Engineer: A methionine at the very start of the target chain sits in the binding site. The target is an RNase H type-1 domain-containing protein from Lactobacillaceae, possibly just one domain, and the binder is a nanobody, numbered sequentially along its chain.

Target: MIKIYTDAAVRPIDQQASAGCVIVTDQQQYQLKTALGPMDNHQAEFAAAIWGFEQLQTFQLPPQIVMFYTDSRLVSDAITKNYSHHYAQQLALLNNQLDRFDPVVVQWIPDRDNQGAHHLALQALS

Starting binder: QVQLQESGGGLVQAGSSLRLACAATGSGFIILAMGWYRQAPGKQRGMVAIITKNGKIGYADSVKGRFTISRDNAKNTVYLQMNSLKPEDTATYYCHAVTYDIAGGGPDPKEYWGQGTQVTVSS

This is the structural model for those sequences.
């Protein structure tokens, strides 16, 4: 089983966003971070998820269940319902990534349980 | 607690069919995914077929078009219909479930494994 955690951070003054990602496999843990560019908090959560799954794909791991953890209720609900009022394009891009994995299960978690990905996002923001 | 009970393995000739079943029993959990993994001697355990709570299905490339996973939600049971069996399908088949407790908003998932059922396909 693969676990992937994503989170975003957005700097209020200029809306600069960043992503953090933790990937846990049977063998090891990967800690990744990147700048995303300016966007709002919800766009940033989708962008962090898309980027995280792009990184996971580069590992070319054997097919297995992927557990996707996010503290964004908007992202988790959009995947579960296959629908978003305001972020349909971001959901479509995310679904293109998720469809490369067989299968992905999204799970919402509270912020306190996503501190690893959050810390990485904060590191990439500064 | 989750218990997985497998059935349906056996010895068959190439080209034959088998149907595996796996029932999940217990209380206080939600099944996030269930499916089948297999392990042949000298090989690592690999995914065969998985079905998620939302109905998404994944198959290993080697079994696509020959194997079909299905689910009976009322019984918490998954089935693997294995058609056109080949000697390469010979392995121990393990039921696998990923679950979590209902309380607390999604703690770390737990993995459960069946004891395995032998499928042997002769030439």
């Amino acid at each position: 089983m693969i676990k992937i955690y994503t989170d975003a951070a957005v700097r209020p003054i200029d809306q600069q966003a960043s992503a953090g990602c933790v990937i846990v496999t049977d063998q090891q843990q990967y800690q990744l971070k990147t700048a995303l560019g300016p966007m709002d908090n919800h766009q940033a959560e989708f962008a962090a998820a898309i980027w995280g799954f792009e990184q996971l794909q580069t590992f070319q791991l054997p097919p297995q269940i992927v557990m996707f953890y996010t503290d964004s209720r908007l992202v988790s609900d959009a995947i579960t319902k296959n629908y978003s009022h305001h972020y349909a394009q971001q959901l479509a891009l995310l679904n293109n990534q998720l469809d490369r994995f067989d299968p992905v299960v999204v799970q919402w978690i509270p912020d306190r349980d996503n501190q690893g990905a959050h810390h990485l996002a904060l590191q990439a923001l500064s | 607690q989750v218990q997985l009970q497998e059935s349906g393995g056996g010895l068959v000739q190439a080209g034959s069919s088998l149907r595996l079943a796996c029932a999940a029993t217990g209380s206080g959990f939600i099944i996030l995914a269930m499916g089948w993994y297999r392990q042949a001697p000298g090989k690592q355990r690999g995914m065969v077929a998985i079905i998620t709570k939302n109905g998404k299905i994944g198959y290993a490339d080697s079994v696509k078009g020959r194997f079909t996973i299905s689910r009976d939600n009322a019984k918490n049971t998954v089935y693997l219909q294995m058609n056109s069996l080949k000697p390469e399908d010979t392995a121990t088949y393990y039921c696998h479930a990923v679950t979590y407790d209902i309380a607390g908003g999604g703690p770390d998932p737990k993995e459960y494994w069946g004891q395995g059922t032998q499928v042997t396909v002769s030439s």

Where do the two meet?

Analyst: Every structure and binding outcome here comes from computation, not experiment. The binder's CDR3 rests on target M1, K3 and M67, its CDR2 on I65, P103 and V105, and its framework on P63. Each candidate is compared with the baseline, the best design so far.

Engineer: Do G105->R and P107->D in CDR3 improve recognition of the target?

Analyst: Yes, predicted recognition improves, and both enter the baseline. Neither old residue makes steady contact. Now R105 forms a salt bridge with target D113, while D107 hydrogen-bonds to target Y5 and, through backbone, K3, and packs against Y5 and Y69. These gains apparently outweigh D107 lying near the like-charged D113.

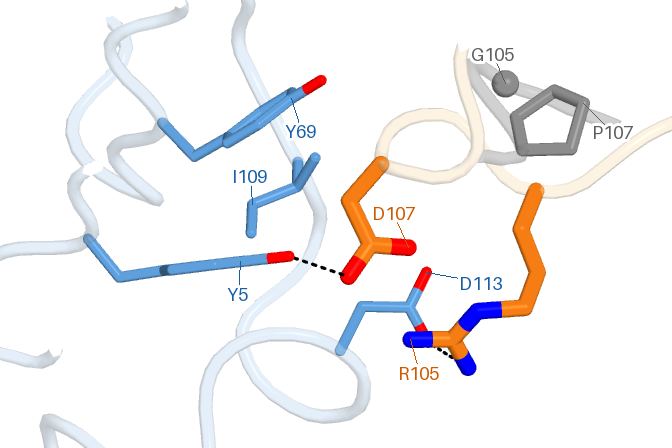
G105->R and P107->D near target Y5, Y69 and D113, with the old binder overlaid on the new pose: old side chains gray, new orange, target residues blue. Only one of the repeated predictions is pictured each time, with dashes for its possible hydrogen bonds; only those that persist from model to model count as bonds in the text.

Engineer: Is D107->Y expected to keep, gain or lose binding?

Analyst: Likely to keep it, so D107 stays. Tyrosine trades the K3 and Y5 bonds for a backbone bond to target Y69 and packing on Q107, I109 and P110. Binder R105 loses its salt bridge, but D108 gains one with target K3. The exchanges seem to cancel.

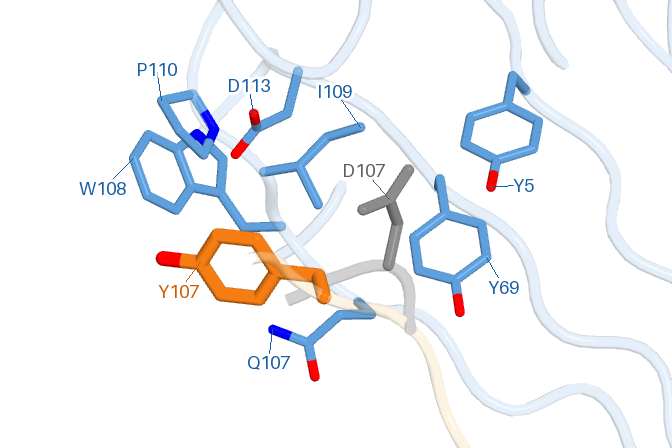
D107->Y among target Y69, Q107, I109 and P110.

Engineer: Would K56->N in CDR2 be a step backward?

Analyst: No, the prediction stands still, and K56 remains. Lysine only grazes target P103 and asparagine only grazes V104, so little seems at stake.

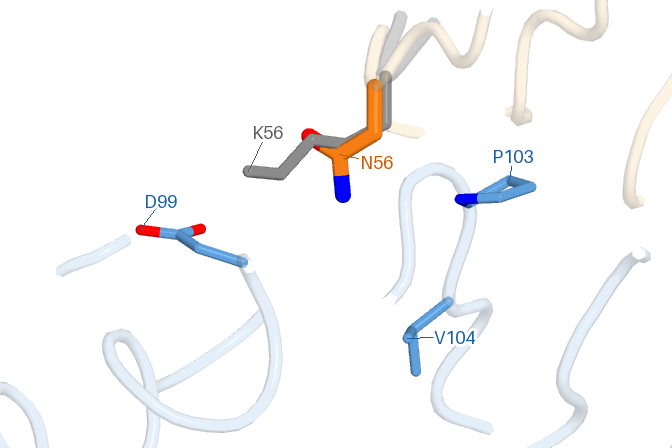
K56->N beside target P103 and V104.

Engineer: Does G106->P in CDR3 improve recognition?

Analyst: Yes, in the model, and it joins the baseline. Glycine merely brushes target Y69, Q107 and I109, whereas P106 makes a backbone hydrogen bond to Y69. Proline restricts backbone motion, which may hold the loop in a useful shape.

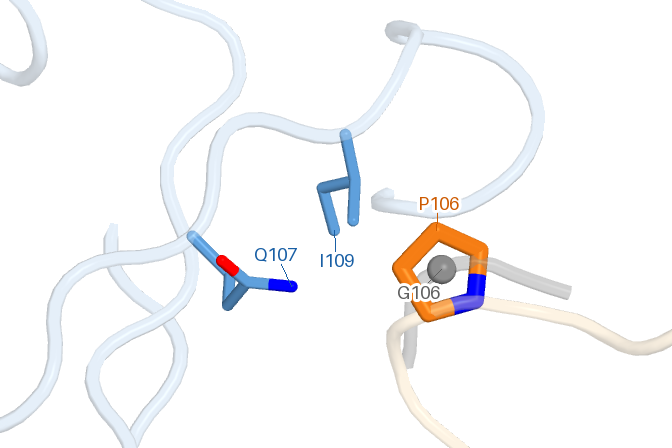
G106->P near target Q107 and I109.

Engineer: What is expected of P109->K, also in CDR3?

Analyst: A large predicted loss of binding, so it is dropped. Proline lies against target M1 and K3; with lysine, the binder has no reliable placement. A positive charge beside K3 could be responsible, but there are no trustworthy contacts to confirm that.

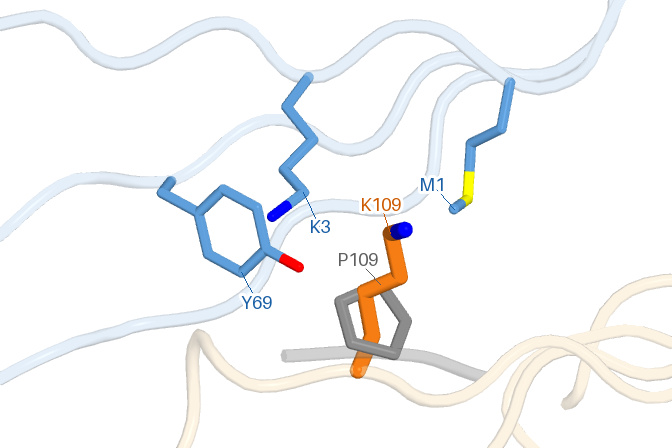
P109->K with target M1, K3 and Y69.

Engineer: Would N54->E in CDR2 set the binder back?

Analyst: No, it is predicted to hold level, and N54 stays. Asparagine hardly reaches target T80, and glutamate finds no steady partner. Elsewhere, binder I50 gains packing on target I65, while binder K53 loses a hydrogen bond to target Q107.

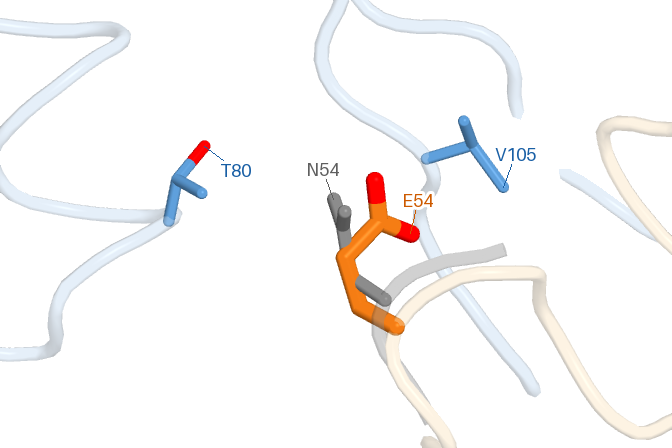
N54->E near target T80 and V105.

Engineer: Does T52->N in CDR2 improve recognition?

Analyst: No; predicted recognition is unaffected, so threonine remains. Both residues pack against target P103 and V105. Asparagine adds a hydrogen bond to the target's V104 backbone, perhaps only repaying the cost of shedding water.

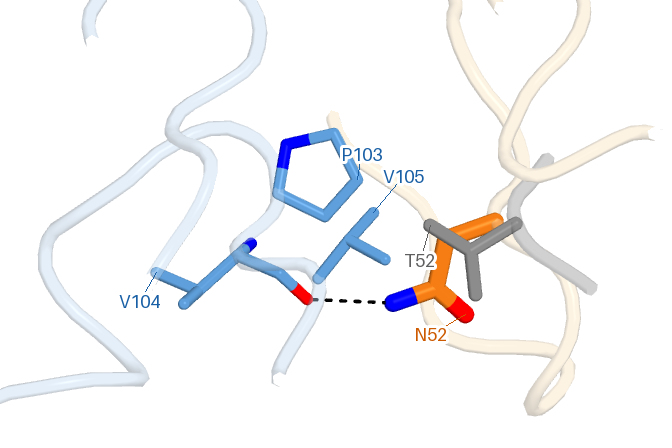
T52->N against target P103, V104 and V105.

Engineer: Should Y100->V with P109->A, both in CDR3, keep, gain or lose binding?

Analyst: Likely to gain, and both carry forward. V100 gives up tyrosine's faint touch on target Q107, and A109 keeps M1 but leaves K3. Binder I50 picks up target I65, and P106 swaps its Y69 bond for packing on target I109. The loop may settle better, but neither mutation can be credited alone.

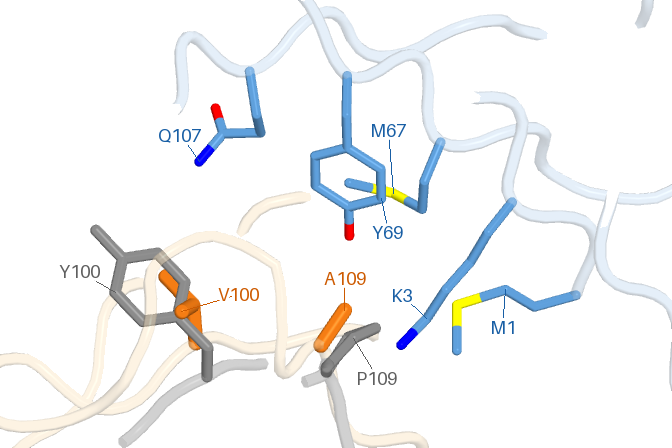
Y100->V and P109->A near target M1, K3 and Q107.

Engineer: Would D107->P with A109->P be a step backward?

Analyst: Yes, predicted binding worsens sharply, and both are discarded. P109 regains target K3, but P107 only packs on Y69 and I109, losing aspartate's bonds to K3, Y5 and Y69. Proline has neither a polar side chain nor a backbone NH, so I suspect position 107, though the pair changes together.

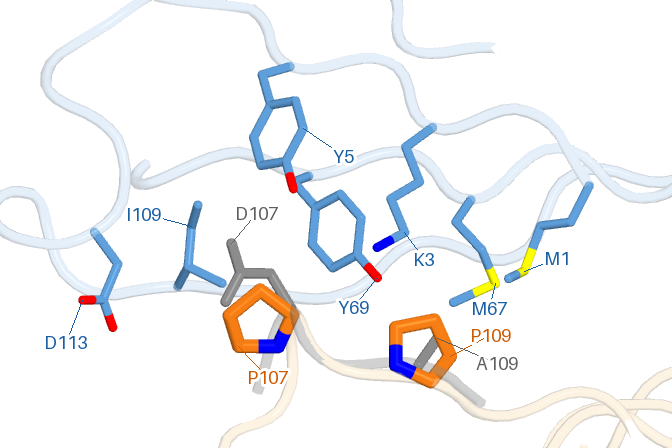
D107->P and A109->P with target M1, K3, Y5 and Y69.

Engineer: Does L32->F in CDR1 give better recognition?

Analyst: No, the prediction is about the same, and leucine stays. The larger ring extends packing from target M67 to V105 and Q107, but binder K53 loses its bond to Q107, possibly offsetting that.

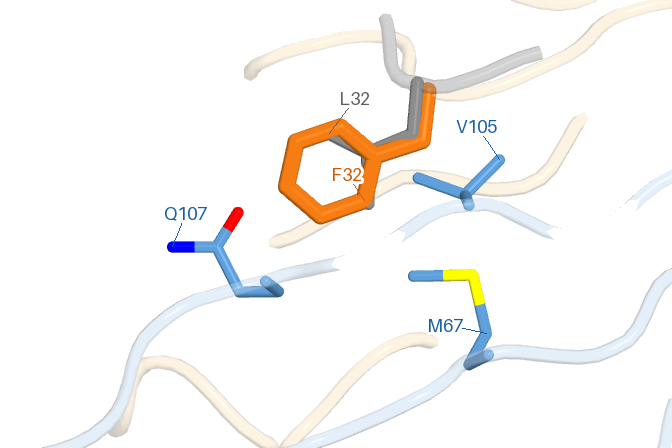
L32->F against target M67, V105 and Q107.

Engineer: How is binding expected to fare with G58->A and Y59->F in CDR2?

Analyst: Likely to hold steady, so neither is adopted. Both old residues just skim target D102. A58 packs against D102 and P103, while F59 has no lasting contact.

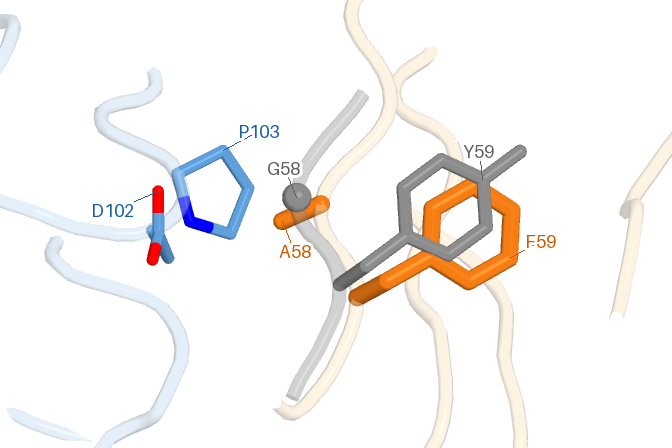
G58->A and Y59->F beside target D102 and P103.

Engineer: Would R105->G be a step backward?

Analyst: Yes, modelled binding worsens, and arginine stays. Glycine gives up the packing and salt bridge with target D113, and binder K53's bond goes too. This reversal isolates R105, suggesting that its charge pairing matters.

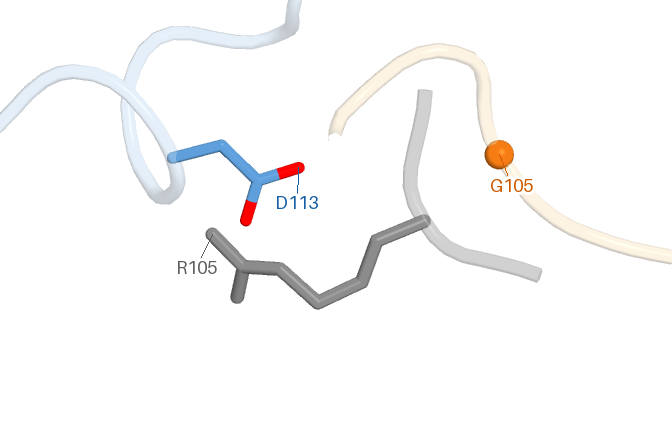
R105->G near target D113.

Engineer: Do T52->V and A109->Y improve recognition?

Analyst: No; computed recognition is about level, and the baseline stands. V52 keeps threonine's packing on target P103 and V105, while Y109 spreads from M1 onto K3 and M67. Binder K56 gains a bond to target N95, but binder L32, M47 and K53 lose contacts, which may even things out.

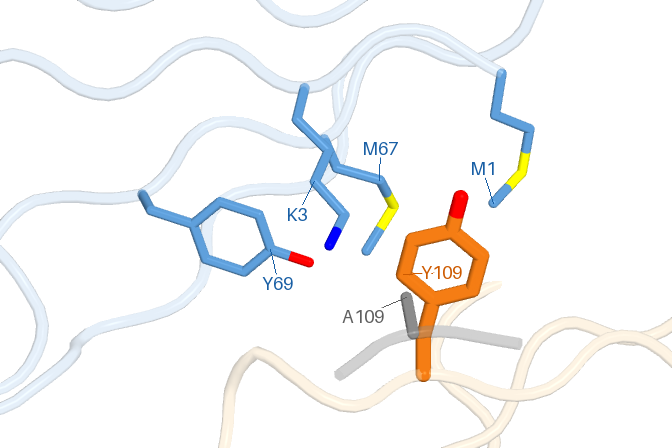
A109->Y against target M1, K3 and M67.

Engineer: Is A109->V expected to keep, gain or lose binding?

Analyst: Likely to lose it, so alanine stays. Both pack on target M1. Binder K53's bond disappears, but that also happens in neutral candidates, so the contacts leave this drop unexplained.

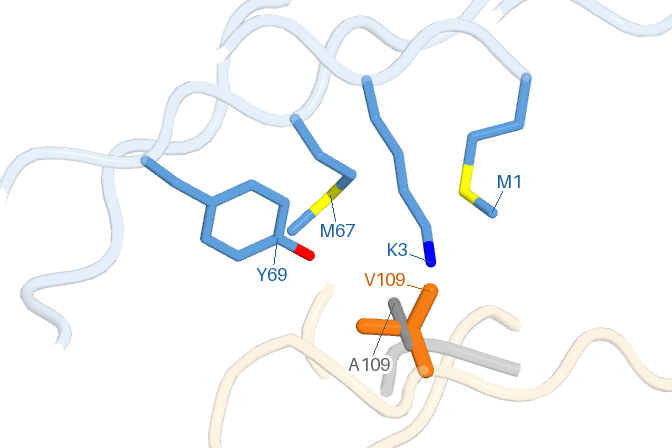
A109->V with target M1, K3 and M67.

Engineer: Would A109->L be a setback?

Analyst: Yes, predicted binding worsens, and it is rejected. Leucine reaches beyond target M1 to K3 and M67, but binder L32 loses M67 and V98 loses I65. It may disturb its neighbours, though size alone cannot be the reason, since the tyrosine candidate holds level.

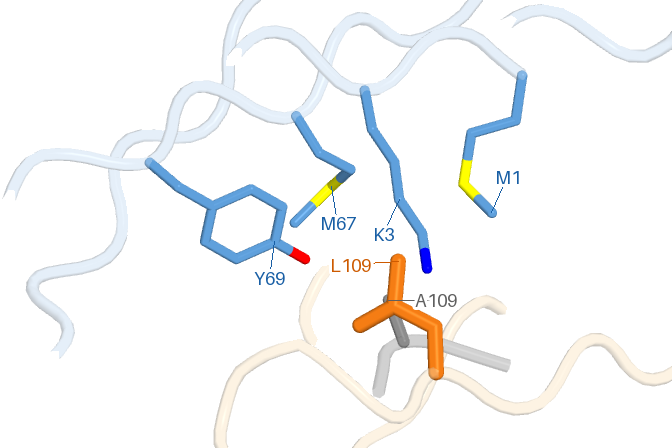
A109->L against target M1, K3 and M67.

Engineer: Do P106->W and E111->I in CDR3 improve recognition?

Analyst: No, predicted recognition worsens, and neither is kept. W106 packs on target Q107 where proline packs on I109. I111 keeps glutamate's contact with target M1, but binder V98 loses its own. Losing proline's rigidity could hurt, although either mutation may be responsible.

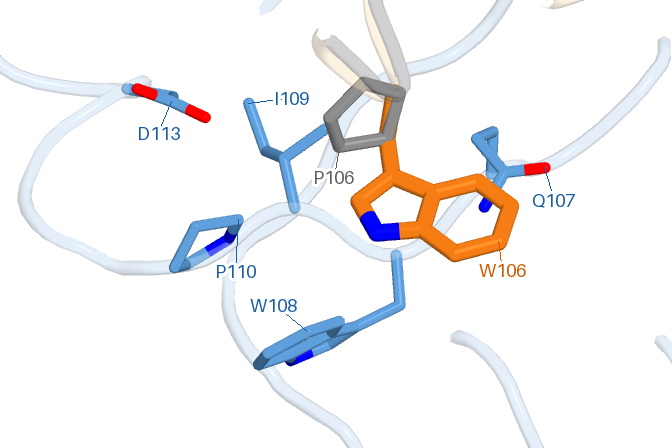
P106->W near target Q107, W108 and I109.

Engineer: What should G58->L do to binding?

Analyst: Likely to keep it, leaving the baseline unchanged. Where glycine grazes target D102, leucine packs on P103. Binder N54 and P106 gain contacts, but M47, I50 and T52 lose some, suggesting that the binder shifts to accommodate it.

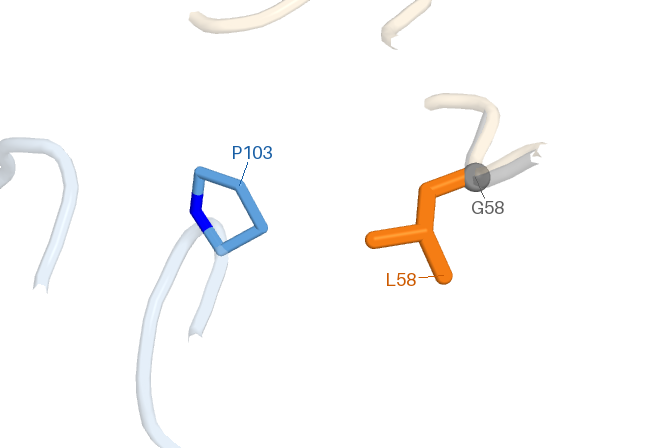
G58->L beside target P103, with the old binder overlaid on the new pose.

Engineer: Would G58->V be a step backward?

Analyst: No, a predicted step forward, and it enters the baseline. Valine packs against target D102 and P103, and binder H96 gains target I65, though M47 leaves P63. Valine may fill the space better than alanine, without the rearrangement seen with leucine.

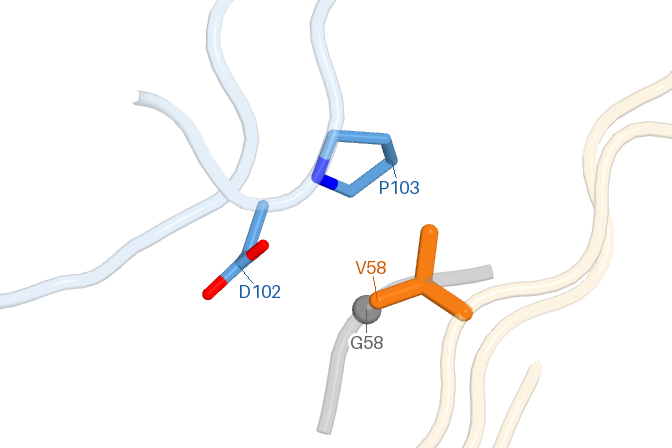
G58->V against target D102 and P103.

Engineer: Which design is best overall?

Analyst: That one, carrying G58->V, Y100->V, G105->R, G106->P, P107->D and P109->A. It is predicted to bind far better than the start, with a confidently modelled interface.

Final binder: QVQLQESGGGLVQAGSSLRLACAATGSGFIILAMGWYRQAPGKQRGMVAIITKNGKIVYADSVKGRFTISRDNAKNTVYLQMNSLKPEDTATYYCHAVTVDIAGRPDDAKEYWGQGTQVTVSS

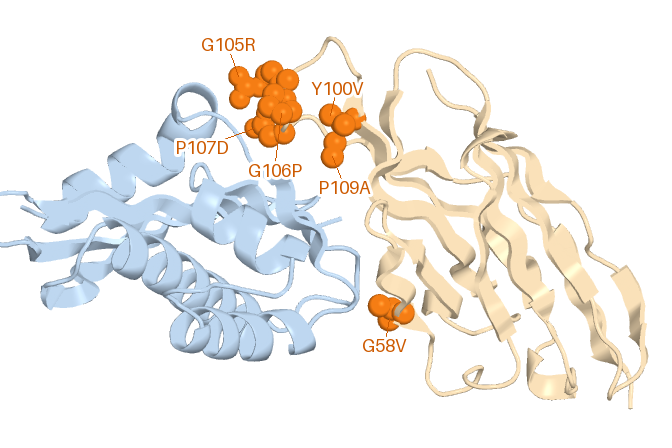
The final complex, target pale blue and binder pale orange, with side chains that differ from the start as orange spheres.

Engineer: What does this target want from a binder?

Analyst: The predictions favor a CDR3 with arginine at 105 for target D113, proline at 106 against I109, and a hydrogen-bonding residue at 107. Aspartate there engages target K3, Y5 and Y69, and tyrosine does about as well. Alanine suits binder position 109, sharing target M1 with V98 and E111.

They also favor mostly nonpolar packing alongside: binder L32 on target M67, I50 and H96 on I65, T52 on P103 and V105, and a compact valine at 58 on D102 and P103.

They disfavor glycine at 105, lysine, valine or leucine at 109, prolines at both 107 and 109, and W106 paired with I111. Extra contacts alone often bring no predicted gain, especially when neighbouring residues lose theirs.